The target is 3-oxoacid-family enzyme 3-oxoadipate CoA-transferase from Alphaproteobacteria, or possibly one domain of it.

Target sequence: MDKRVASTAEALEGVSDGATVLCSGFGGAGFANVLIRALRERGTRNLTLVSNSATHRLSLTHELIEAGLVRKVICSAARGHAPGLSAFEELWKDGKIELVVLPQGTFAECLRAGGAGIPAFYTPSGFGTELAAGKEVRRFGDRDYVLETAIIGDLALVRADVADRWGNLSFRHAQANFGPAMATAAKLTVAEVRVAQAEPIPPAQVQVSGVFVNRVLAVGG

Starting minibinder: MTKEEYKKELIAMARVEFRNLIKLLRGQGVTNEEMIEDYKDDYKDVFTDFDILDEARDVLIELL

Every structure and outcome here is a computer prediction, and no binding has been measured.

## Mutant 1: Y6F/A12V/D41E

On the binder's first helix, Y6 hydrogen-bonds to and rests against target R57, while A12 makes no lasting contact. On the second helix, D41 forms salt bridges with target R159 and R172.

This mutant is a weaker predicted hit than the starting design, which remains the baseline. The binder shifts: F6 lies against target R57 and H62 without the hydrogen bond, V12 grazes H81, and E41 moves to R194. Glutamate keeps the charge, but its extra length may misplace the carboxylate, although the loss cannot be assigned to one change.

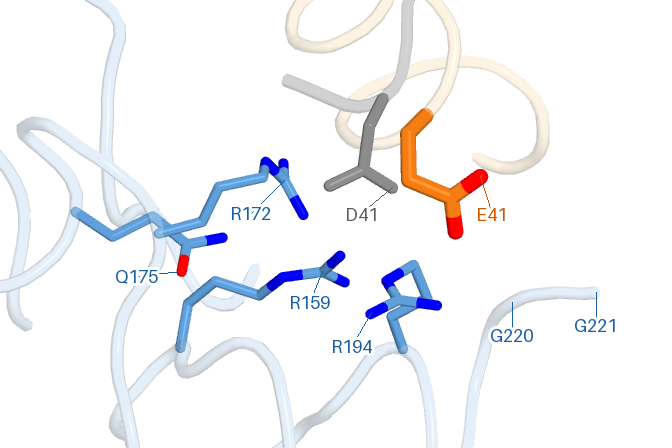
D41E near target R159, R172 and R194, with the old side chain gray, the new one orange and target residues blue. Dashes in these pictures mark polar contacts in a single prediction; the discussion ignores those that don't recur across predictions.

## Mutant 2: E9W/E17N/D42Q

In the first helix, E9 touches target A82 and P83, and E17 touches G27 and L58. In the second, D42 sits over target G28 and A29, pairs with R172 and makes a backbone hydrogen bond to N33.

The prediction classes this mutant as affinity-reducing, so it is set aside. W9 adds contact with target H81, but the shorter N17 no longer reaches G27. Q42 hydrogen-bonds to the backbone of target G30 and F31 and gives up the salt bridge. Neutral hydrogen bonds may be a poor trade beside an arginine.

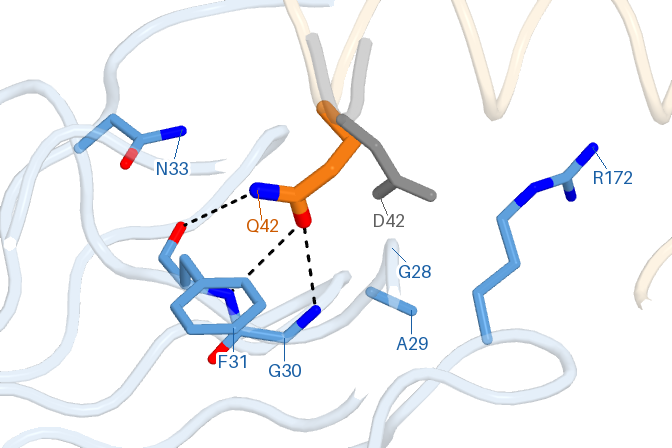
D42Q beside target G28 to F31, N33 and R172.

## Mutant 3: D42Q/V46H

Binder D42 again starts out paired with target R172. One helical turn along, V46 nestles against target L58, S59 and L60.

Carrying D42Q/V46H, the binder is predicted to interact far more weakly than the baseline, and neither change is kept. The model cannot place it reliably, so there are no new contacts to read. A lost charge pair and a larger, polar ring among leucines could both contribute.

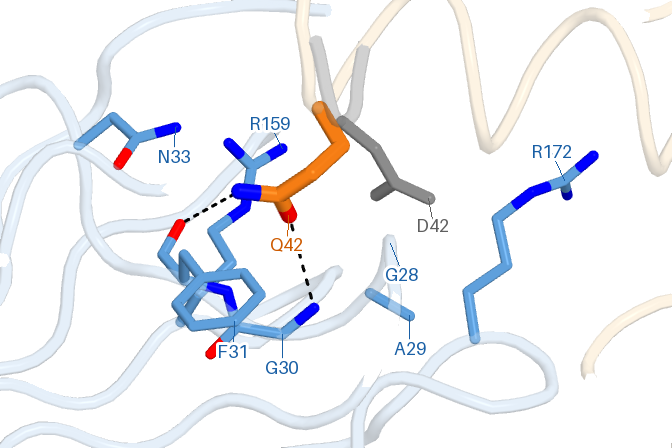
D42Q with target G28 to F31, N33, R159 and R172.

## Mutant 4: V30K

V30, in the loop between the binder's first two helices, leans on target H173.

Bearing V30K, the binder is expected to bind much less strongly, and valine stays. No dependable bound arrangement emerges. Lysine may be unwelcome because it replaces a compact nonpolar contact with a long, positive side chain near target R172, or it may disturb the binder's own turn.

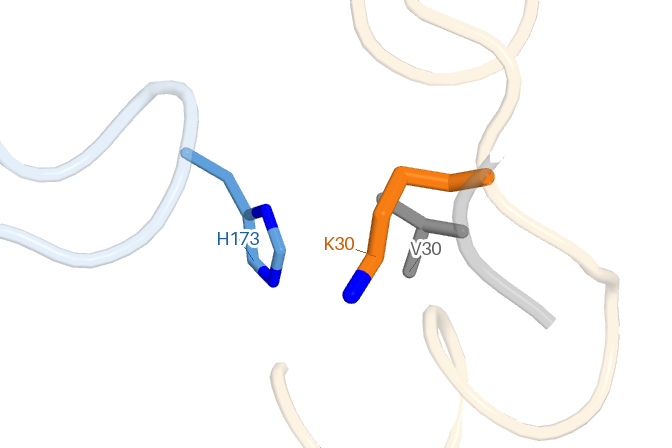
V30K next to target H173.

## Mutant 5: F47N

F47, in the loop after the binder's second helix, lies against target L58.

The F47N binder is a far weaker predicted hit, and the baseline holds. N47 leaves target L58 and makes a backbone hydrogen bond to R37. The whole binder moves, separating its E17 from target G27 and its D42 from G28. The large hydrophobic ring probably helps seat the binder, which a small amide cannot do.

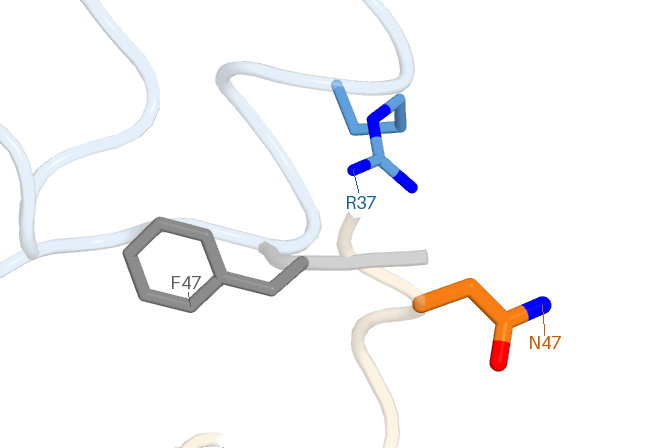
F47N and target R37, with the old binder laid onto the new pose.

## Mutant 6: M13E

M13, midway along the binder's first helix, rests on target H81.

This mutant is predicted to be affinity-enhancing and becomes the baseline. E13 forms a salt bridge with target R57, hydrogen-bonds to its backbone and touches L58. Binder E9 also pairs with R57, while Y6 loses its hydrogen bond there. The likely benefit is a carboxylate that satisfies both charge and backbone hydrogen bonding, as methionine cannot.

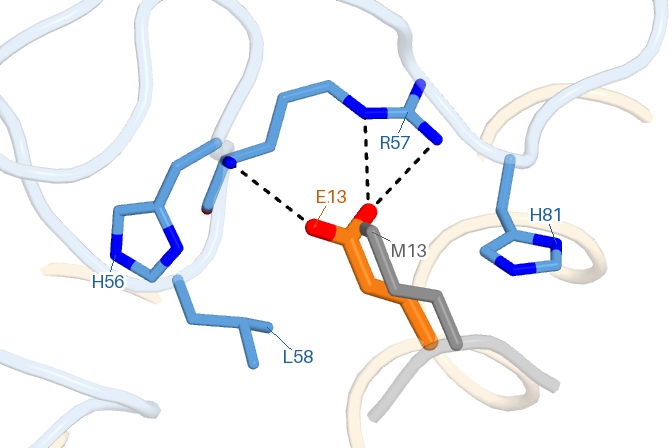
M13E among target H56, R57, L58 and H81.

## Mutant 7: E9L/K44S

Binder E9 now pairs with target R57. K44, on the second helix, sits near target R159, positive against positive.

With E9L/K44S, the modelled interaction is weaker than the baseline's, and the pair is dropped. L9 only brushes target A82 and P83, and S44 makes no persistent contact. Relieving the repulsion apparently fails to offset what is lost, whether that is the salt bridge or something the lysine supplies.

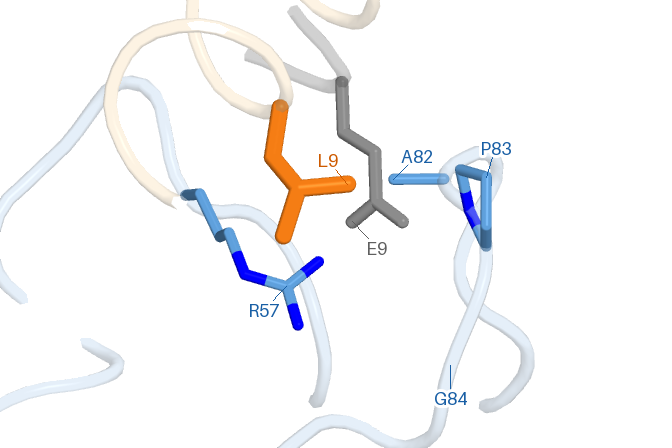
E9L near target R57, A82, P83 and G84.

## Mutant 8: E13I/E17K/D42E

Binder E13 engages target R57 and L58, E17 lies on G27 and L58, and D42 covers G28 and A29 while pairing with R172.

These substitutions are predicted to make the binder bind far less strongly, and none is retained. Its position on the target becomes uncertain. Removing one acid and reversing another's charge plausibly suits this arginine-rich surface poorly, but the longer side chain at 42 may also matter.

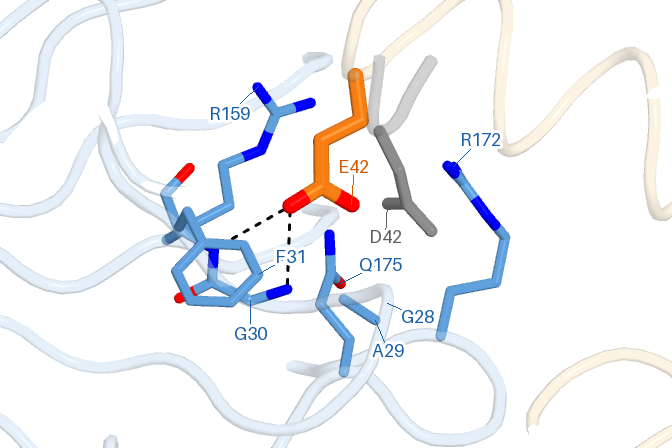
D42E with target G28 to F31, R159, R172 and Q175.

## Mutant 9: L21Y/Y43F/F47I

L21, on the binder's first helix, just reaches target A174. Y43, on the second, hydrogen-bonds to the backbone of target G27 and contacts G28 and L58. Binder F47 also contacts L58.

The mutant is a much weaker predicted hit, leaving the baseline unchanged. Y21 meets target A29. F43 stays against G27, G28 and L58 but lacks the hydroxyl for the hydrogen bond, and I47 loses its hold on the target. Binder E13 also loses its salt bridge. The results at 47 so far suggest that hydrophobicity needs sufficient reach, though the other changes may share the blame.

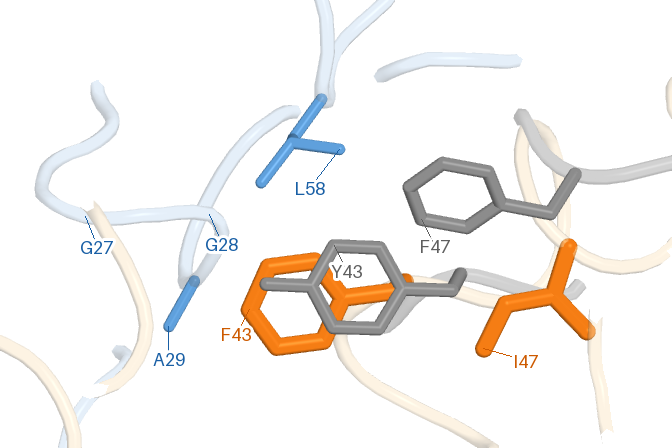
Y43F and F47I beside target G27, G28, A29 and L58.

## Mutant 10: E17Q/M35I

Binder E17 touches target G27 and L58, while M35, in the second helix, has no regular target contact.

The predicted class is affinity-neutral, and the baseline stays. Q17 adds contact with target H56, and I35 remains uninvolved. Binder E13 still touches R57 but loses its salt bridge and hydrogen bond there, so gains and losses may cancel.

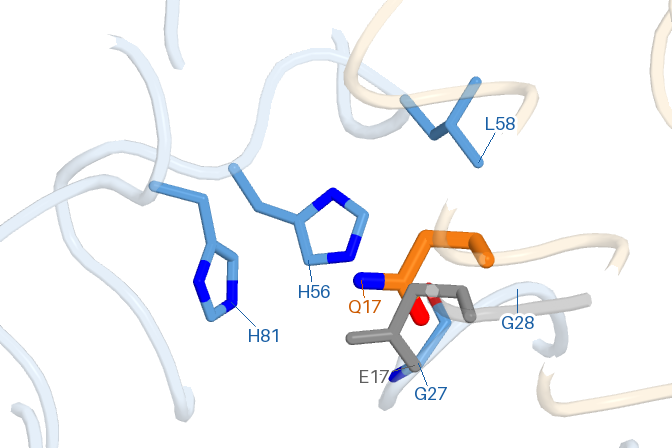
E17Q among target G27, G28, H56, L58 and H81.

## Mutant 11: E9L/E17Q

Two previously tested changes come together on the binder's first helix, where E9 pairs with target R57 and E17 lies on G27 and L58.

Carrying E9L/E17Q, the binder forms a stronger predicted interaction and takes over as the baseline. L9 settles against target R57 and A82, and Q17 spans G27, G28, H56 and L58. Leucine can cover arginine's hydrocarbon stem, and a neutral amide may be easier to bury than a carboxylate. Neither change helped with its earlier partner, so the benefit may depend on the combination.

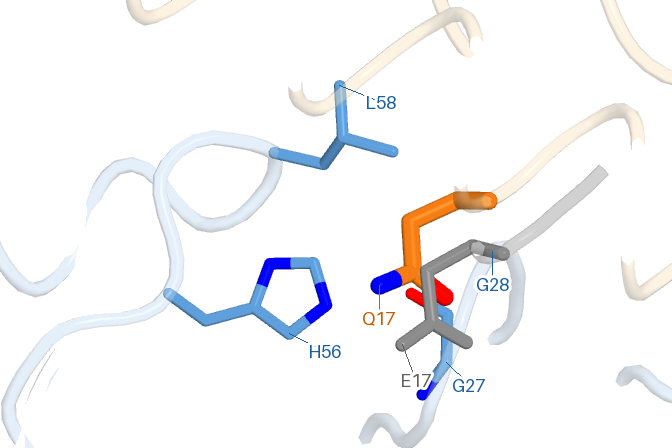
E17Q against target G27, G28, H56 and L58.

## Mutant 12: Y6E/K7R/F50P

Binder Y6 now touches target R57 and H62 and hydrogen-bonds to the latter. Neither its neighbor K7 nor F50, in the third helix, holds a target contact.

Bearing these substitutions, the binder is expected to bind more strongly, and all three enter the baseline. None of the new residues keeps contact with the target. Instead the binder shifts, bringing its E13 against target L58 and G80 and into a hydrogen bond with the H81 backbone. The effect appears indirect, and the contacts do not reveal which change causes it.

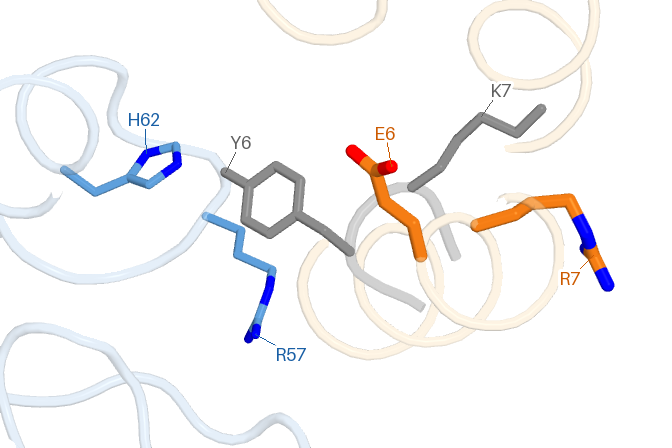
Y6E and K7R with target R57 and H62.

## Mutant 13: V16T/Y43W

V16, on the binder's first helix, rests on target H81. Binder Y43 hydrogen-bonds to the backbone of target G27 and covers G28 and A29.

The V16T/Y43W binder is a far weaker predicted hit and is not carried forward. T16 still touches target H81, while W43 contacts G28 and L58 without the hydrogen bond. Binder E13 also comes away from G80 and the H81 backbone. The bulkier indole may fit the glycine loop poorly, though threonine's polarity could contribute.

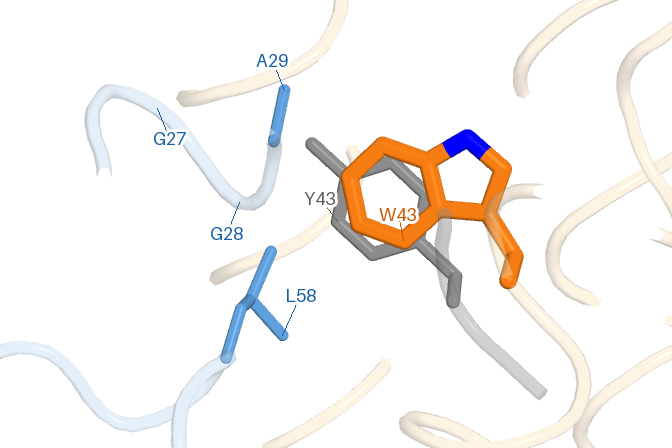
Y43W beside target G27, G28, A29 and L58.

## Mutant 14: L21M/D38N/Y43S

Binder L21 skims target F26, A29 and A174. D38, on the second helix, forms a salt bridge with target R172 and a hydrogen bond with H173. Binder Y43 is bonded to the G27 backbone.

This mutant is computed to be strongly affinity-reducing, so the baseline stands. The binder moves, and M21 makes only glancing contact with target F26 to G28. N38 touches H173 but loses the polar interactions, and S43 scarcely reaches G28. Serine's hydroxyl is probably on too short a side chain to replace tyrosine's, and the lost charge at 38 may add to the cost.

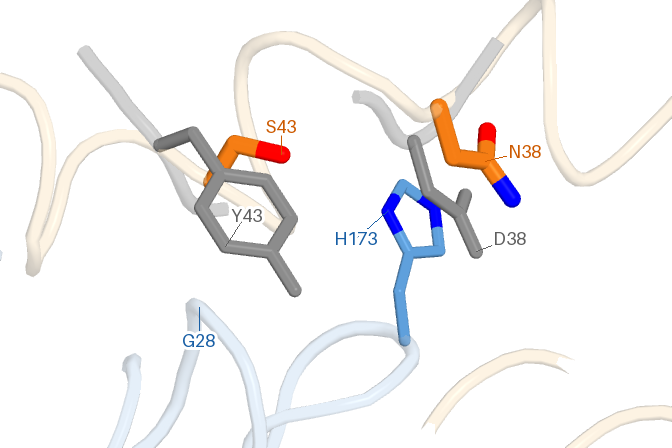
D38N and Y43S near target G28 and H173, with the old binder laid onto the new pose.

## Mutant 15: F47V

Binder F47 still lies against target L58.

With F47V, the predicted interaction is weaker than the baseline's, and phenylalanine stays. V47 hardly reaches L58, while binder E13 and Q17 lose their hydrogen bonds to target H81 and H56, respectively. As with asparagine and isoleucine, a smaller side chain seems unable to maintain this contact.

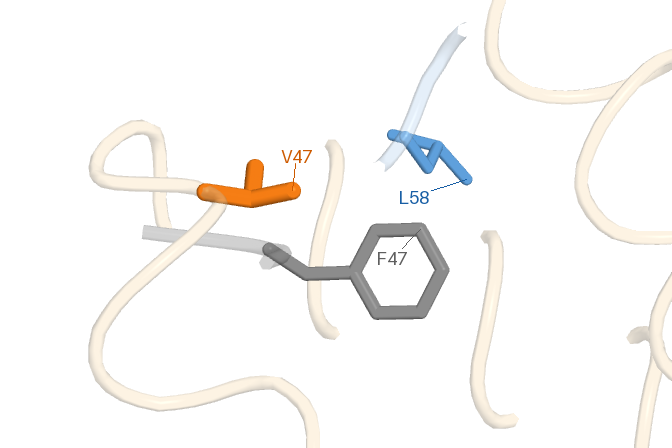
F47V next to target L58.

## The resulting design

The best design is mutant 12, which carries Y6E/K7R/E9L/M13E/E17Q/F50P. It is predicted to bind far more strongly than the starting design, with a confidently modelled interface.

Final sequence: MTKEEERKLLIAEARVQFRNLIKLLRGQGVTNEEMIEDYKDDYKDVFTDPDILDEARDVLIELL

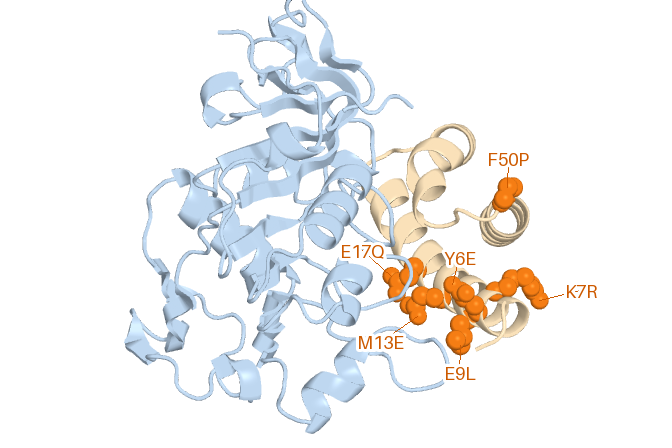
The final complex, with the target pale blue, the binder pale orange and side chains that differ from the start as orange spheres.

Along the binder's first helix, the predictions favor glutamate at 13, which ends up hydrogen-bonding to the backbone of target H81 and A82. They also favor leucine at 9, against target R57 and P83, together with glutamine at 17, bonded to H56.

On the second helix, they favor keeping aspartates at 38, 41 and 42 facing target R172, with D41 also reaching R159. Binder position 43 appears to need tyrosine's ring and hydroxyl at the G27 to A29 loop. Evidence for these four positions comes only from combined changes.

The nonpolar contacts to preserve are binder V46 and F47 on target L58, and V30 on H173. Single changes argue directly against lysine at 30 and smaller side chains at 47. More tentatively, the predictions discourage neutralizing or lengthening the aspartates, replacing Y43, and adding positive charge opposite this arginine-rich surface.